# Heavy and light chain mutations in an Fv against a PqqD family chaperone

The target is a PqqD family peptide modification chaperone from Lactobacillales: MNLKIYVKDINVRVRKFRDDYYLLANGKTYLLNYLGAVVLKYINTDIDIKDLVFKIKSVFSEQSEETIESDIQAFITFLLDEEVIIEDE

The starting antibody Fv, numbered sequentially along each chain: VH: QVQLVQSGAEVKKPGASVKVSCKASGYTFTDYDINWMRQAPGQGLEWMGWIDAEDGDTTYADKFQGRVTFTLDTSISTAYMELSRLRSDDTAVYYCARMRDYPPTALDYWGQGTLVTVSS VL: DVVMTQSPLSLPVTLGQPASISCRSSQSFLEKFFKVFFHWYLQKPGQSPQLLIYLVSNRASGVPDRFSGSGSGTDFTLKISRVEAEDVGVYYCMQGFAGLFTFGQGTKLEIK

Predicted complex (target, then binder):
Amino acid sequence: MNLKIYVKDINVRVRKFRDDYYLLANGKTYLLNYLGAVVLKYINTDIDIKDLVFKIKSVFSEQSEETIESDIQAFITFLLDEEVIIEDE
Amino acid sequence: QVQLVQSGAEVKKPGASVKVSCKASGYTFTDYDINWMRQAPGQGLEWMGWIDAEDGDTTYADKFQGRVTFTLDTSISTAYMELSRLRSDDTAVYYCARMRDYPPTALDYWGQGTLVTVSS
Amino acid sequence: DVVMTQSPLSLPVTLGQPASISCRSSQSFLEKFFKVFFHWYLQKPGQSPQLLIYLVSNRASGVPDRFSGSGSGTDFTLKISRVEAEDVGVYYCMQGFAGLFTFGQGTKLEIK
Repeated sequence: MNLKIYVKDINVRVRKFRDDYYLLANGKTYLLNYLGAVVLKYINTDIDIKDLVFKIKSVFSEQSEETIESDIQAFITFLLDEEVIIEDE
Repeated sequence: QVQLVQSGAEVKKPGASVKVSCKASGYTFTDYDINWMRQAPGQGLEWMGWIDAEDGDTTYADKFQGRVTFTLDTSISTAYMELSRLRSDDTAVYYCARMRDYPPTALDYWGQGTLVTVSS
Repeated sequence: DVVMTQSPLSLPVTLGQPASISCRSSQSFLEKFFKVFFHWYLQKPGQSPQLLIYLVSNRASGVPDRFSGSGSGTDFTLKISRVEAEDVGVYYCMQGFAGLFTFGQGTKLEIK
């Protein structure tokens, strides 16, 4: 799965305030941690999910790459369900 | 002194609707979101959703989606919760609570509760 | 969906003795991507709930220092160093993230 197929919805903003990342979407405010901010940063970029997992696997050092990939897929599904991101193309 | 005062107890028949009010004082109403919870007799707390007091945007818990509506009257610093198609298992004390500015999600001031009884 | 599991559900305690309440979150994958906020509430008999501990370990205004909170990840603990009669009630943990709130089942603390 390549993340270039997803785009943030038009009303979605990600803002950094101090050390926190705020996701503003559809009248809701979410506070992202580092990994959530990283995945959001790579939305609509030319990267395959397996390569992203390889980049960040040190943060999940006690988990298999398959588990980390599954967790990122679940997060993307959550973002799709909340209409934070949409599939483009 | 922050205060949330709710409307009085209600008795309703199944299939009816109920609207509970929550009047805020002691702070700038539009600066803090209002959350709604309920508690059935002898049961725990259940979150129903929240309303953004500034723009009126709502989030409803899945269980209540389609049956509950939150509204505001900012001119009188009041939030409302309306629950439709009432069933006997909607009998509960309903609470409003203010969400803290920081951290978000902490509910620092609660209304006194409104008992809604649904019986034939 | 997140389930918050409290233990024990009933907690009889002798006056002056310590008490401990545990709370565990069932869902961890969203915690890998969102900051998760964790709070404790006390509902005294006949009263509305009141905020007791926010952000795991910070006491709300007016809460005595015999109350302390700790924990990380999915496991959280509320401790009362010396139980007093006024501590009777139901204690709820709550997790907040992504605009969604989930309460634990409650722990009823009683003096035996």

All structures and outcomes here are computational predictions, not measurements.

## Round 1: light F34D

If light F34D were made, binding would probably be compromised. Neither the start nor this variant can be placed reliably on the target, so contacts can't explain the drop. The start remains the baseline.

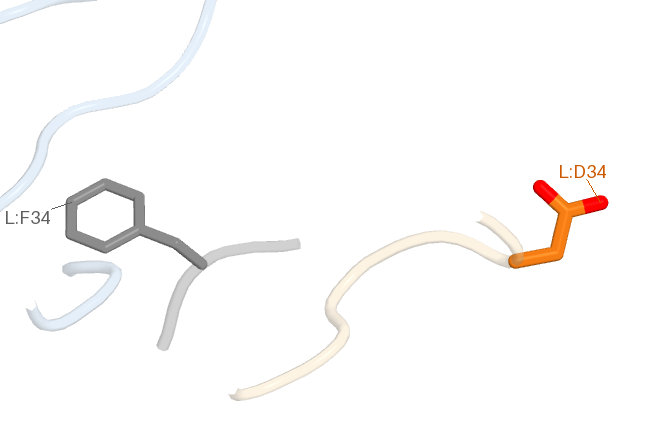
Light F34D, old binder overlaid on the new pose, with the old side chain gray and the new one orange; target residues, blue in close-ups, are too distant to draw. Throughout, dashed lines are the polar contacts of just the one model drawn; the text follows the consensus of the predictions, so the two can differ.

## Round 2: heavy D52S

Basically, heavy D52S leaves predicted binding about where it was. With or without this CDR-H2 charge, there is no dependable pose to interpret. Heavy D52 stays.

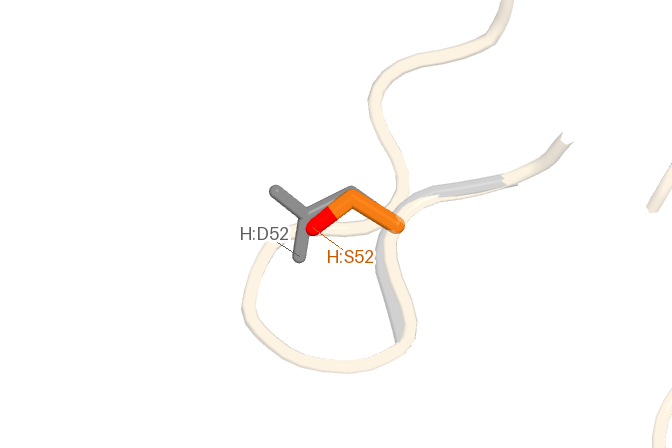
Heavy D52S, old binder overlaid on the new pose, with no target residue near enough to draw.

## Round 3: light K35Q

The light K35Q variant's affinity is estimated to be higher than the baseline's. The Fv now settles into a defined pose. In CDR-L1, light Q35 hydrogen-bonds to target D20 and the backbone of target L32, pairs backbones with target L31, and rests against target L31 and N33.

An amide can both donate and accept hydrogen bonds, which may suit this spot better than lysine's long, charged side chain. This becomes the baseline.

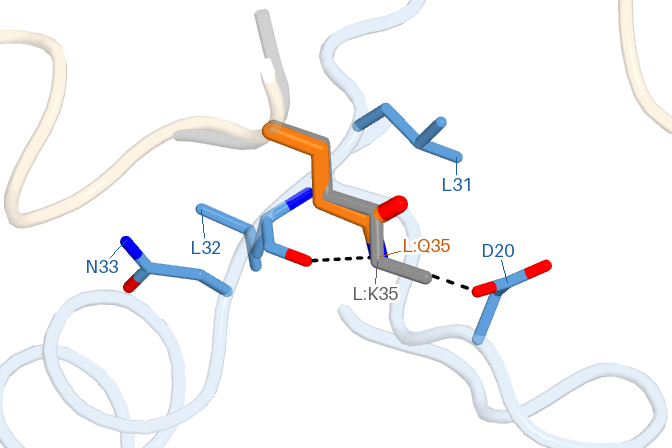
Light K35Q with target D20, L31, L32 and N33.

## Round 4: light F33S

With light F33S, binding would probably be severely compromised. Light F33 sits among target L35, G36, V39, D71, I72 and F75, a mostly hydrophobic pocket of helical residues, and shares a backbone hydrogen bond with target N33. Serine gives no reliable pose, presumably because it is too small and polar to fill the pocket. Light F33 stays.

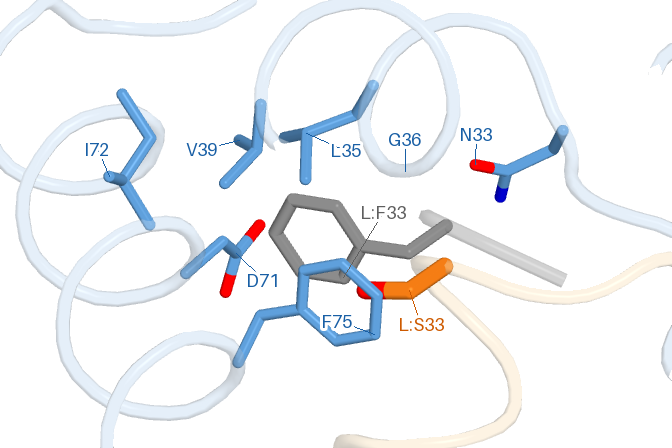
Light F33S with target N33, L35, G36, V39, D71, I72 and F75.

## Round 5: light F34Y

Basically, light F34Y pushes predicted binding sharply downward. The phenylalanine lies against target Y30, L32, F75 and F78, and with tyrosine the placement becomes uncertain. The only addition is a hydroxyl, so this largely aromatic patch may lack either room or a hydrogen-bond partner for it. The baseline holds.

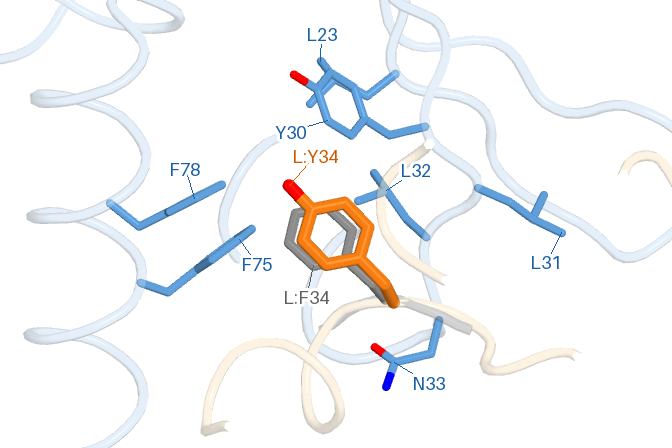
Light F34Y with target residues including Y30, L32, F75 and F78.

## Round 6: light F34P

The light F34P variant's affinity is estimated to be far below the baseline's. The ring that meets target Y30, L32, F75 and F78 is gone, and no clear pose emerges. Proline may also distort the backbone between light F33 and Q35, both of which make main-chain hydrogen bonds to the target. The mutation is dropped.

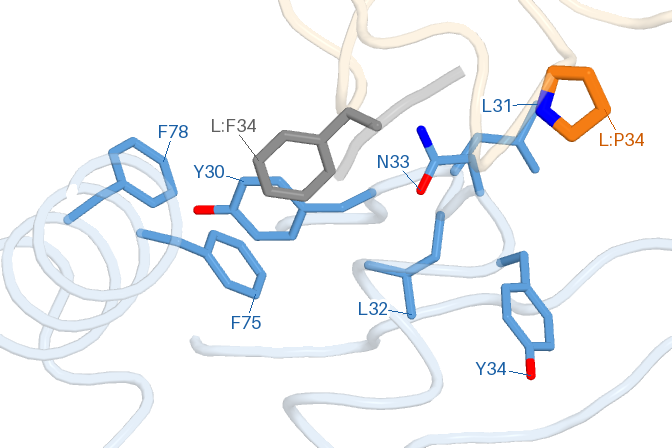
Light F34P overlaid on the baseline pose, with target residues including Y30, L32, F75 and F78.

## Round 7: light A98G

If light A98G were made, binding would probably improve. In CDR-L3, alanine's contacts with target K28 and Y30 give way to a backbone hydrogen bond between glycine and target T29. Light F34 also picks up target L23.

Removing the methyl plausibly lets the loop lie more comfortably along the target strand. The baseline now carries light K35Q and A98G.

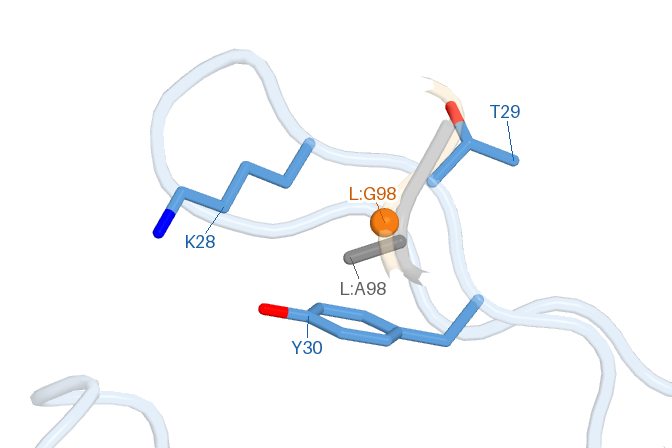
Light A98G with target K28, T29 and Y30.

## Round 8: light F34Y on the A98G background

Basically, light F34Y again sends predicted binding steeply down. Here phenylalanine touches target L23 as well as Y30, L32, F75 and F78, while tyrosine leaves the pose unresolved. The CDR-L3 change apparently does nothing to accommodate the hydroxyl, and light F34 stays.

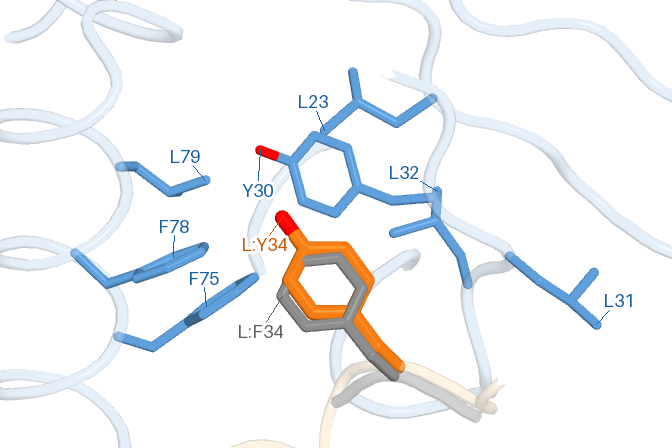
Light F34Y with target L23, Y30, L31, L32, F75, F78 and L79.

## Round 9: light F97N

Estimated affinity for light F97N is much lower than the baseline's. Light F97 leans on target Y30 and F78, which light F34 also touches, so two loops share one aromatic patch. Asparagine yields no trustworthy pose, probably because a small polar amide can't cover that surface. The baseline is unchanged.

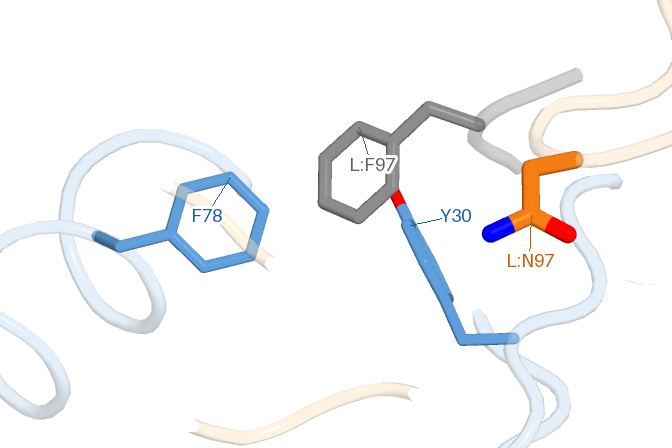
Light F97N with target Y30 and F78.

## Round 10: light F34P on the A98G background

If light F34P were made on this baseline, binding would probably suffer badly. A defined fit against target L23, Y30, L32, F75 and F78 gives way to an uncertain placement. As in round 6, the missing aromatic ring and constrained backbone are likely causes. It is not kept.

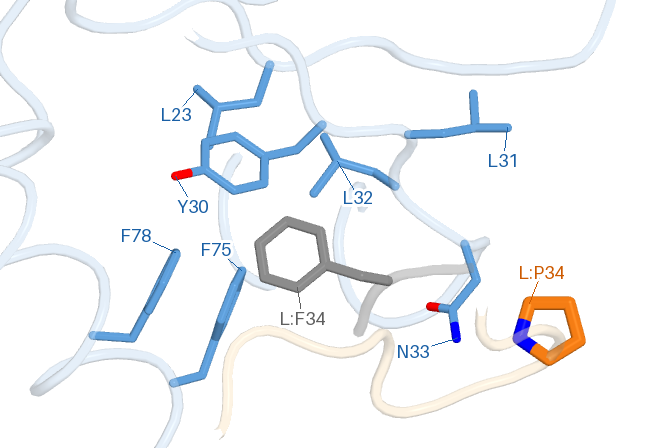
Light F34P overlaid on the baseline pose, with target residues including L23, Y30, L32, F75 and F78.

## Round 11: heavy Y102L

Basically, heavy Y102L drives computed binding far downward. This CDR-H3 tyrosine hydrogen-bonds to target D20, whereas leucine only grazes it. Leucine's side chain has no polar group to offer an aspartate, which suggests that reach and hydrogen bonding matter at this charged stretch. Heavy Y102 stays.

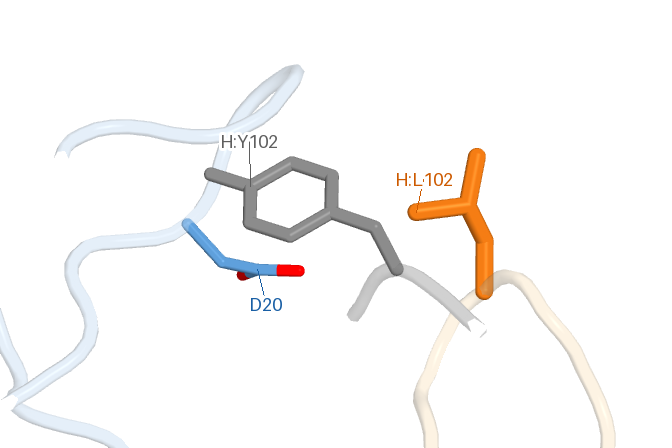
Heavy Y102L, old binder overlaid on the new pose, with target D20.

## Round 12: light F34V

The light F34V variant's affinity is estimated to fall far short of the baseline's, and it has no dependable pose. Valine is hydrophobic, but it is short and branches near the backbone, so it probably can't span target L23, Y30, L32, F75 and F78 as phenylalanine does. The baseline holds.

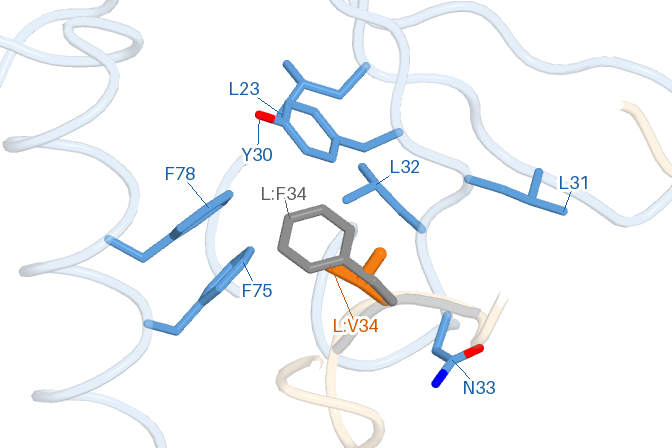
Light F34V with target residues including L23, Y30, L32, F75 and F78.

## Round 13: light Q35D

With light Q35D, binding would probably weaken. Aspartate keeps glutamine's backbone hydrogen bond and packing with target L31, but puts a negative charge beside target D20. Light F34 also loses touch with target L23. Repulsion is the simplest reading, and light Q35 stays.

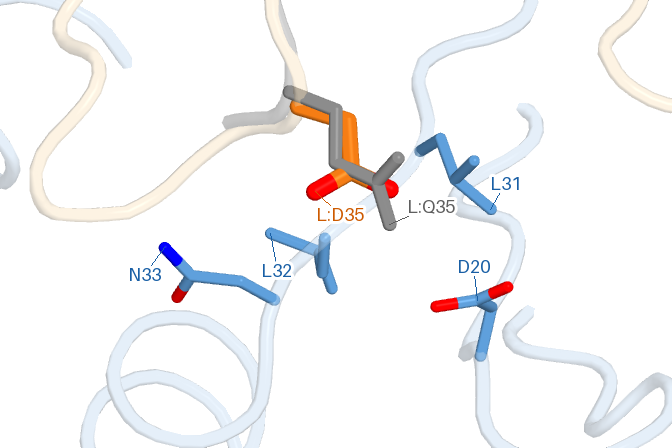
Light Q35D with target D20, L31, L32 and N33.

## Round 14: light G99A

Basically, light G99A pushes modelled binding a long way down. Light G99 shares a backbone hydrogen bond with target T29, and one added methyl leaves the Fv without a convincing pose. There may be no room for a side chain, or the loop may need backbone angles that favor glycine. The mutation is dropped.

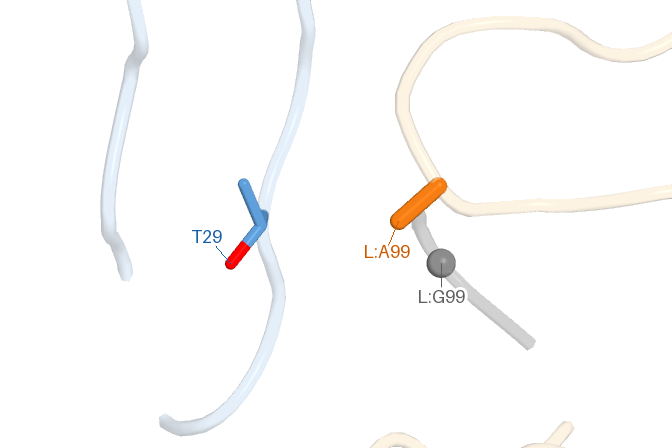
Light G99A with target T29.

## Round 15: light F34M

The light F34M variant's affinity is estimated to be lower than the baseline's. Methionine still meets target Y30, L32, F75 and F78, though not L23. A long, flexible, nonpolar side chain seems a partial substitute for the flat ring, which would explain a milder loss than with tyrosine, proline or valine. Light F34 stays.

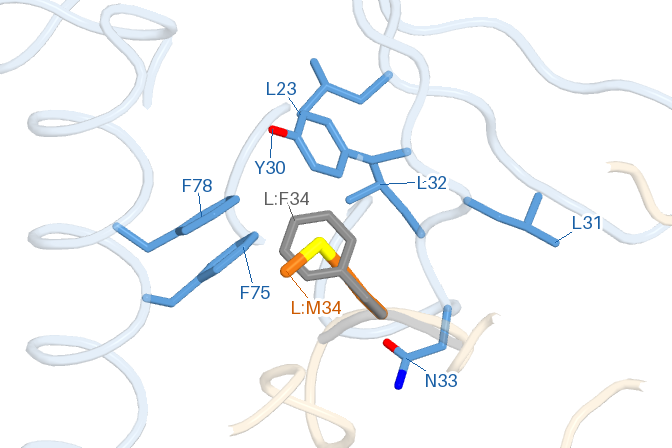
Light F34M with target residues including L23, Y30, L32, F75 and F78.

## Round 16: light F33K

If light F33K were made, binding would probably be greatly weakened. Phenylalanine fills the pocket formed by target L35, G36, V39, D71, I72 and F75, while the lysine variant can't be placed with confidence. Even with target D71 nearby, burying a charge there is likely too costly. The baseline is unchanged.

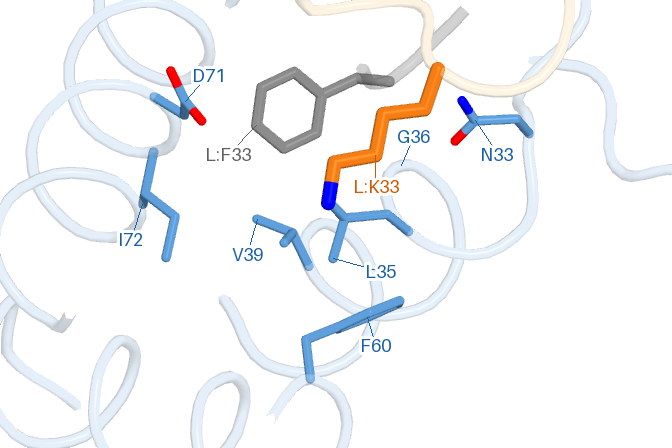
Light F33K overlaid on the baseline pose, with target N33, L35, G36, V39, F60, D71 and I72.

## Round 17: light F37V

Basically, light F37V pushes predicted binding sharply upward. Both side chains touch target L31, so the contact changes lie elsewhere: heavy Y102 gains a hydrogen bond to target D19, and heavy P104 now meets target Y22. The smaller residue may let CDR-H3 settle more snugly against the target.

Light F34 loses target L23 here too, so that contact alone is unlikely to explain rounds 7, 13 or 15. Light F37V joins the baseline.

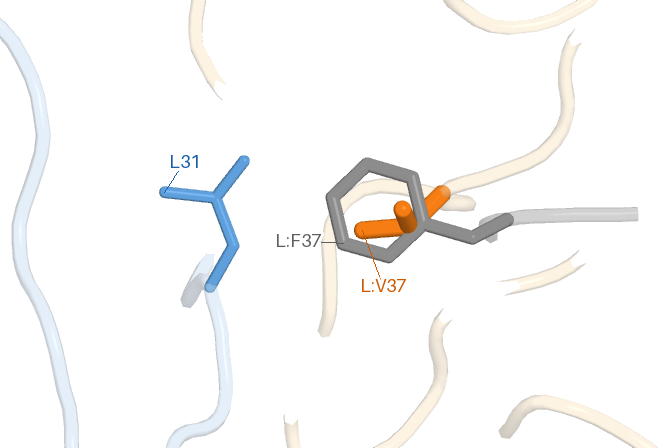
Light F37V with target L31.

## Round 18: light G98E

Estimated affinity for light G98E is below the baseline's. Glutamate keeps the backbone hydrogen bond to target T29, touches target K28 and Y30, and forms a salt bridge with that lysine. However, it also sits near the like charge of target E82, while heavy Y102 loses its bond to target D19 and heavy P104 loses target L31.

Those costs appear to outweigh the salt bridge. Alanine also trails glycine here, so side-chain bulk may be part of the problem. Light G98 stays.

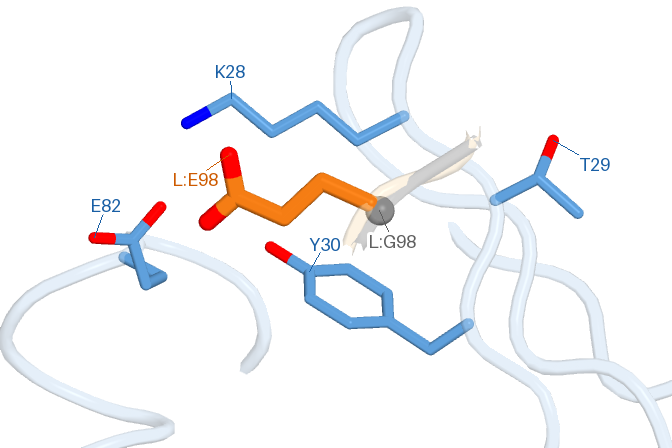
Light G98E with target K28, T29, Y30 and E82.

## Light K35Q, F37V and A98G together

The best design is the round 17 baseline, whose three light chain mutations give far better predicted binding than the start and a confidently modelled interface.

Its sequence: VH: QVQLVQSGAEVKKPGASVKVSCKASGYTFTDYDINWMRQAPGQGLEWMGWIDAEDGDTTYADKFQGRVTFTLDTSISTAYMELSRLRSDDTAVYYCARMRDYPPTALDYWGQGTLVTVSS VL: DVVMTQSPLSLPVTLGQPASISCRSSQSFLEKFFQVVFHWYLQKPGQSPQLLIYLVSNRASGVPDRFSGSGSGTDFTLKISRVEAEDVGVYYCMQGFGGLFTFGQGTKLEIK

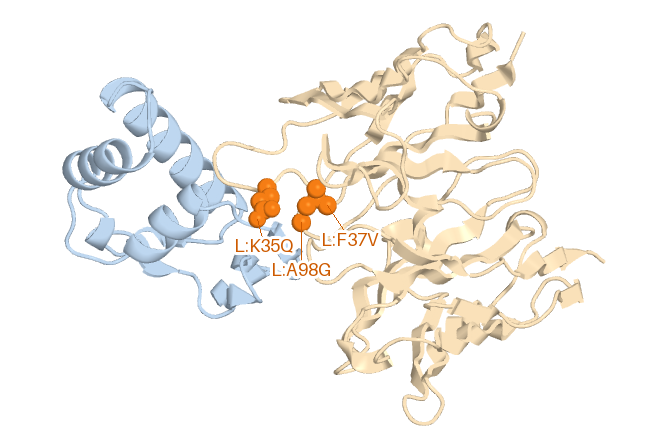
The final complex, target pale blue and binder pale orange, with light K35Q, F37V and A98G marked by orange spheres.

## What this target wants from a binder

The predictions favor three light chain phenylalanines at the core. Light F33 fills the helical pocket around target L35, I72 and F75, while light F34 and F97 share target Y30 and F78. Every replacement tried at these positions lowers predicted binding, even tyrosine at light 34.

They also favor backbone hydrogen bonds along the target: light G98 and G99 to target T29, light Q35 to target L31, and light F33 to target N33. Of the residues tried, glycine does best at light 98 and 99, a neutral amide at light 35, and compact valine at light 37.

At the charged edge, the models favor a side chain with reach and a hydrogen-bond donor, as with heavy Y102 near target D19 and D20. The final model also has salt bridges from heavy D101 to target R18 and from light K32 to target D71, though no round tests them.

The predictions argue against polar or undersized residues in the aromatic core, extra bulk at light 37, 98 and 99, and negative charges beside target D20 or E82.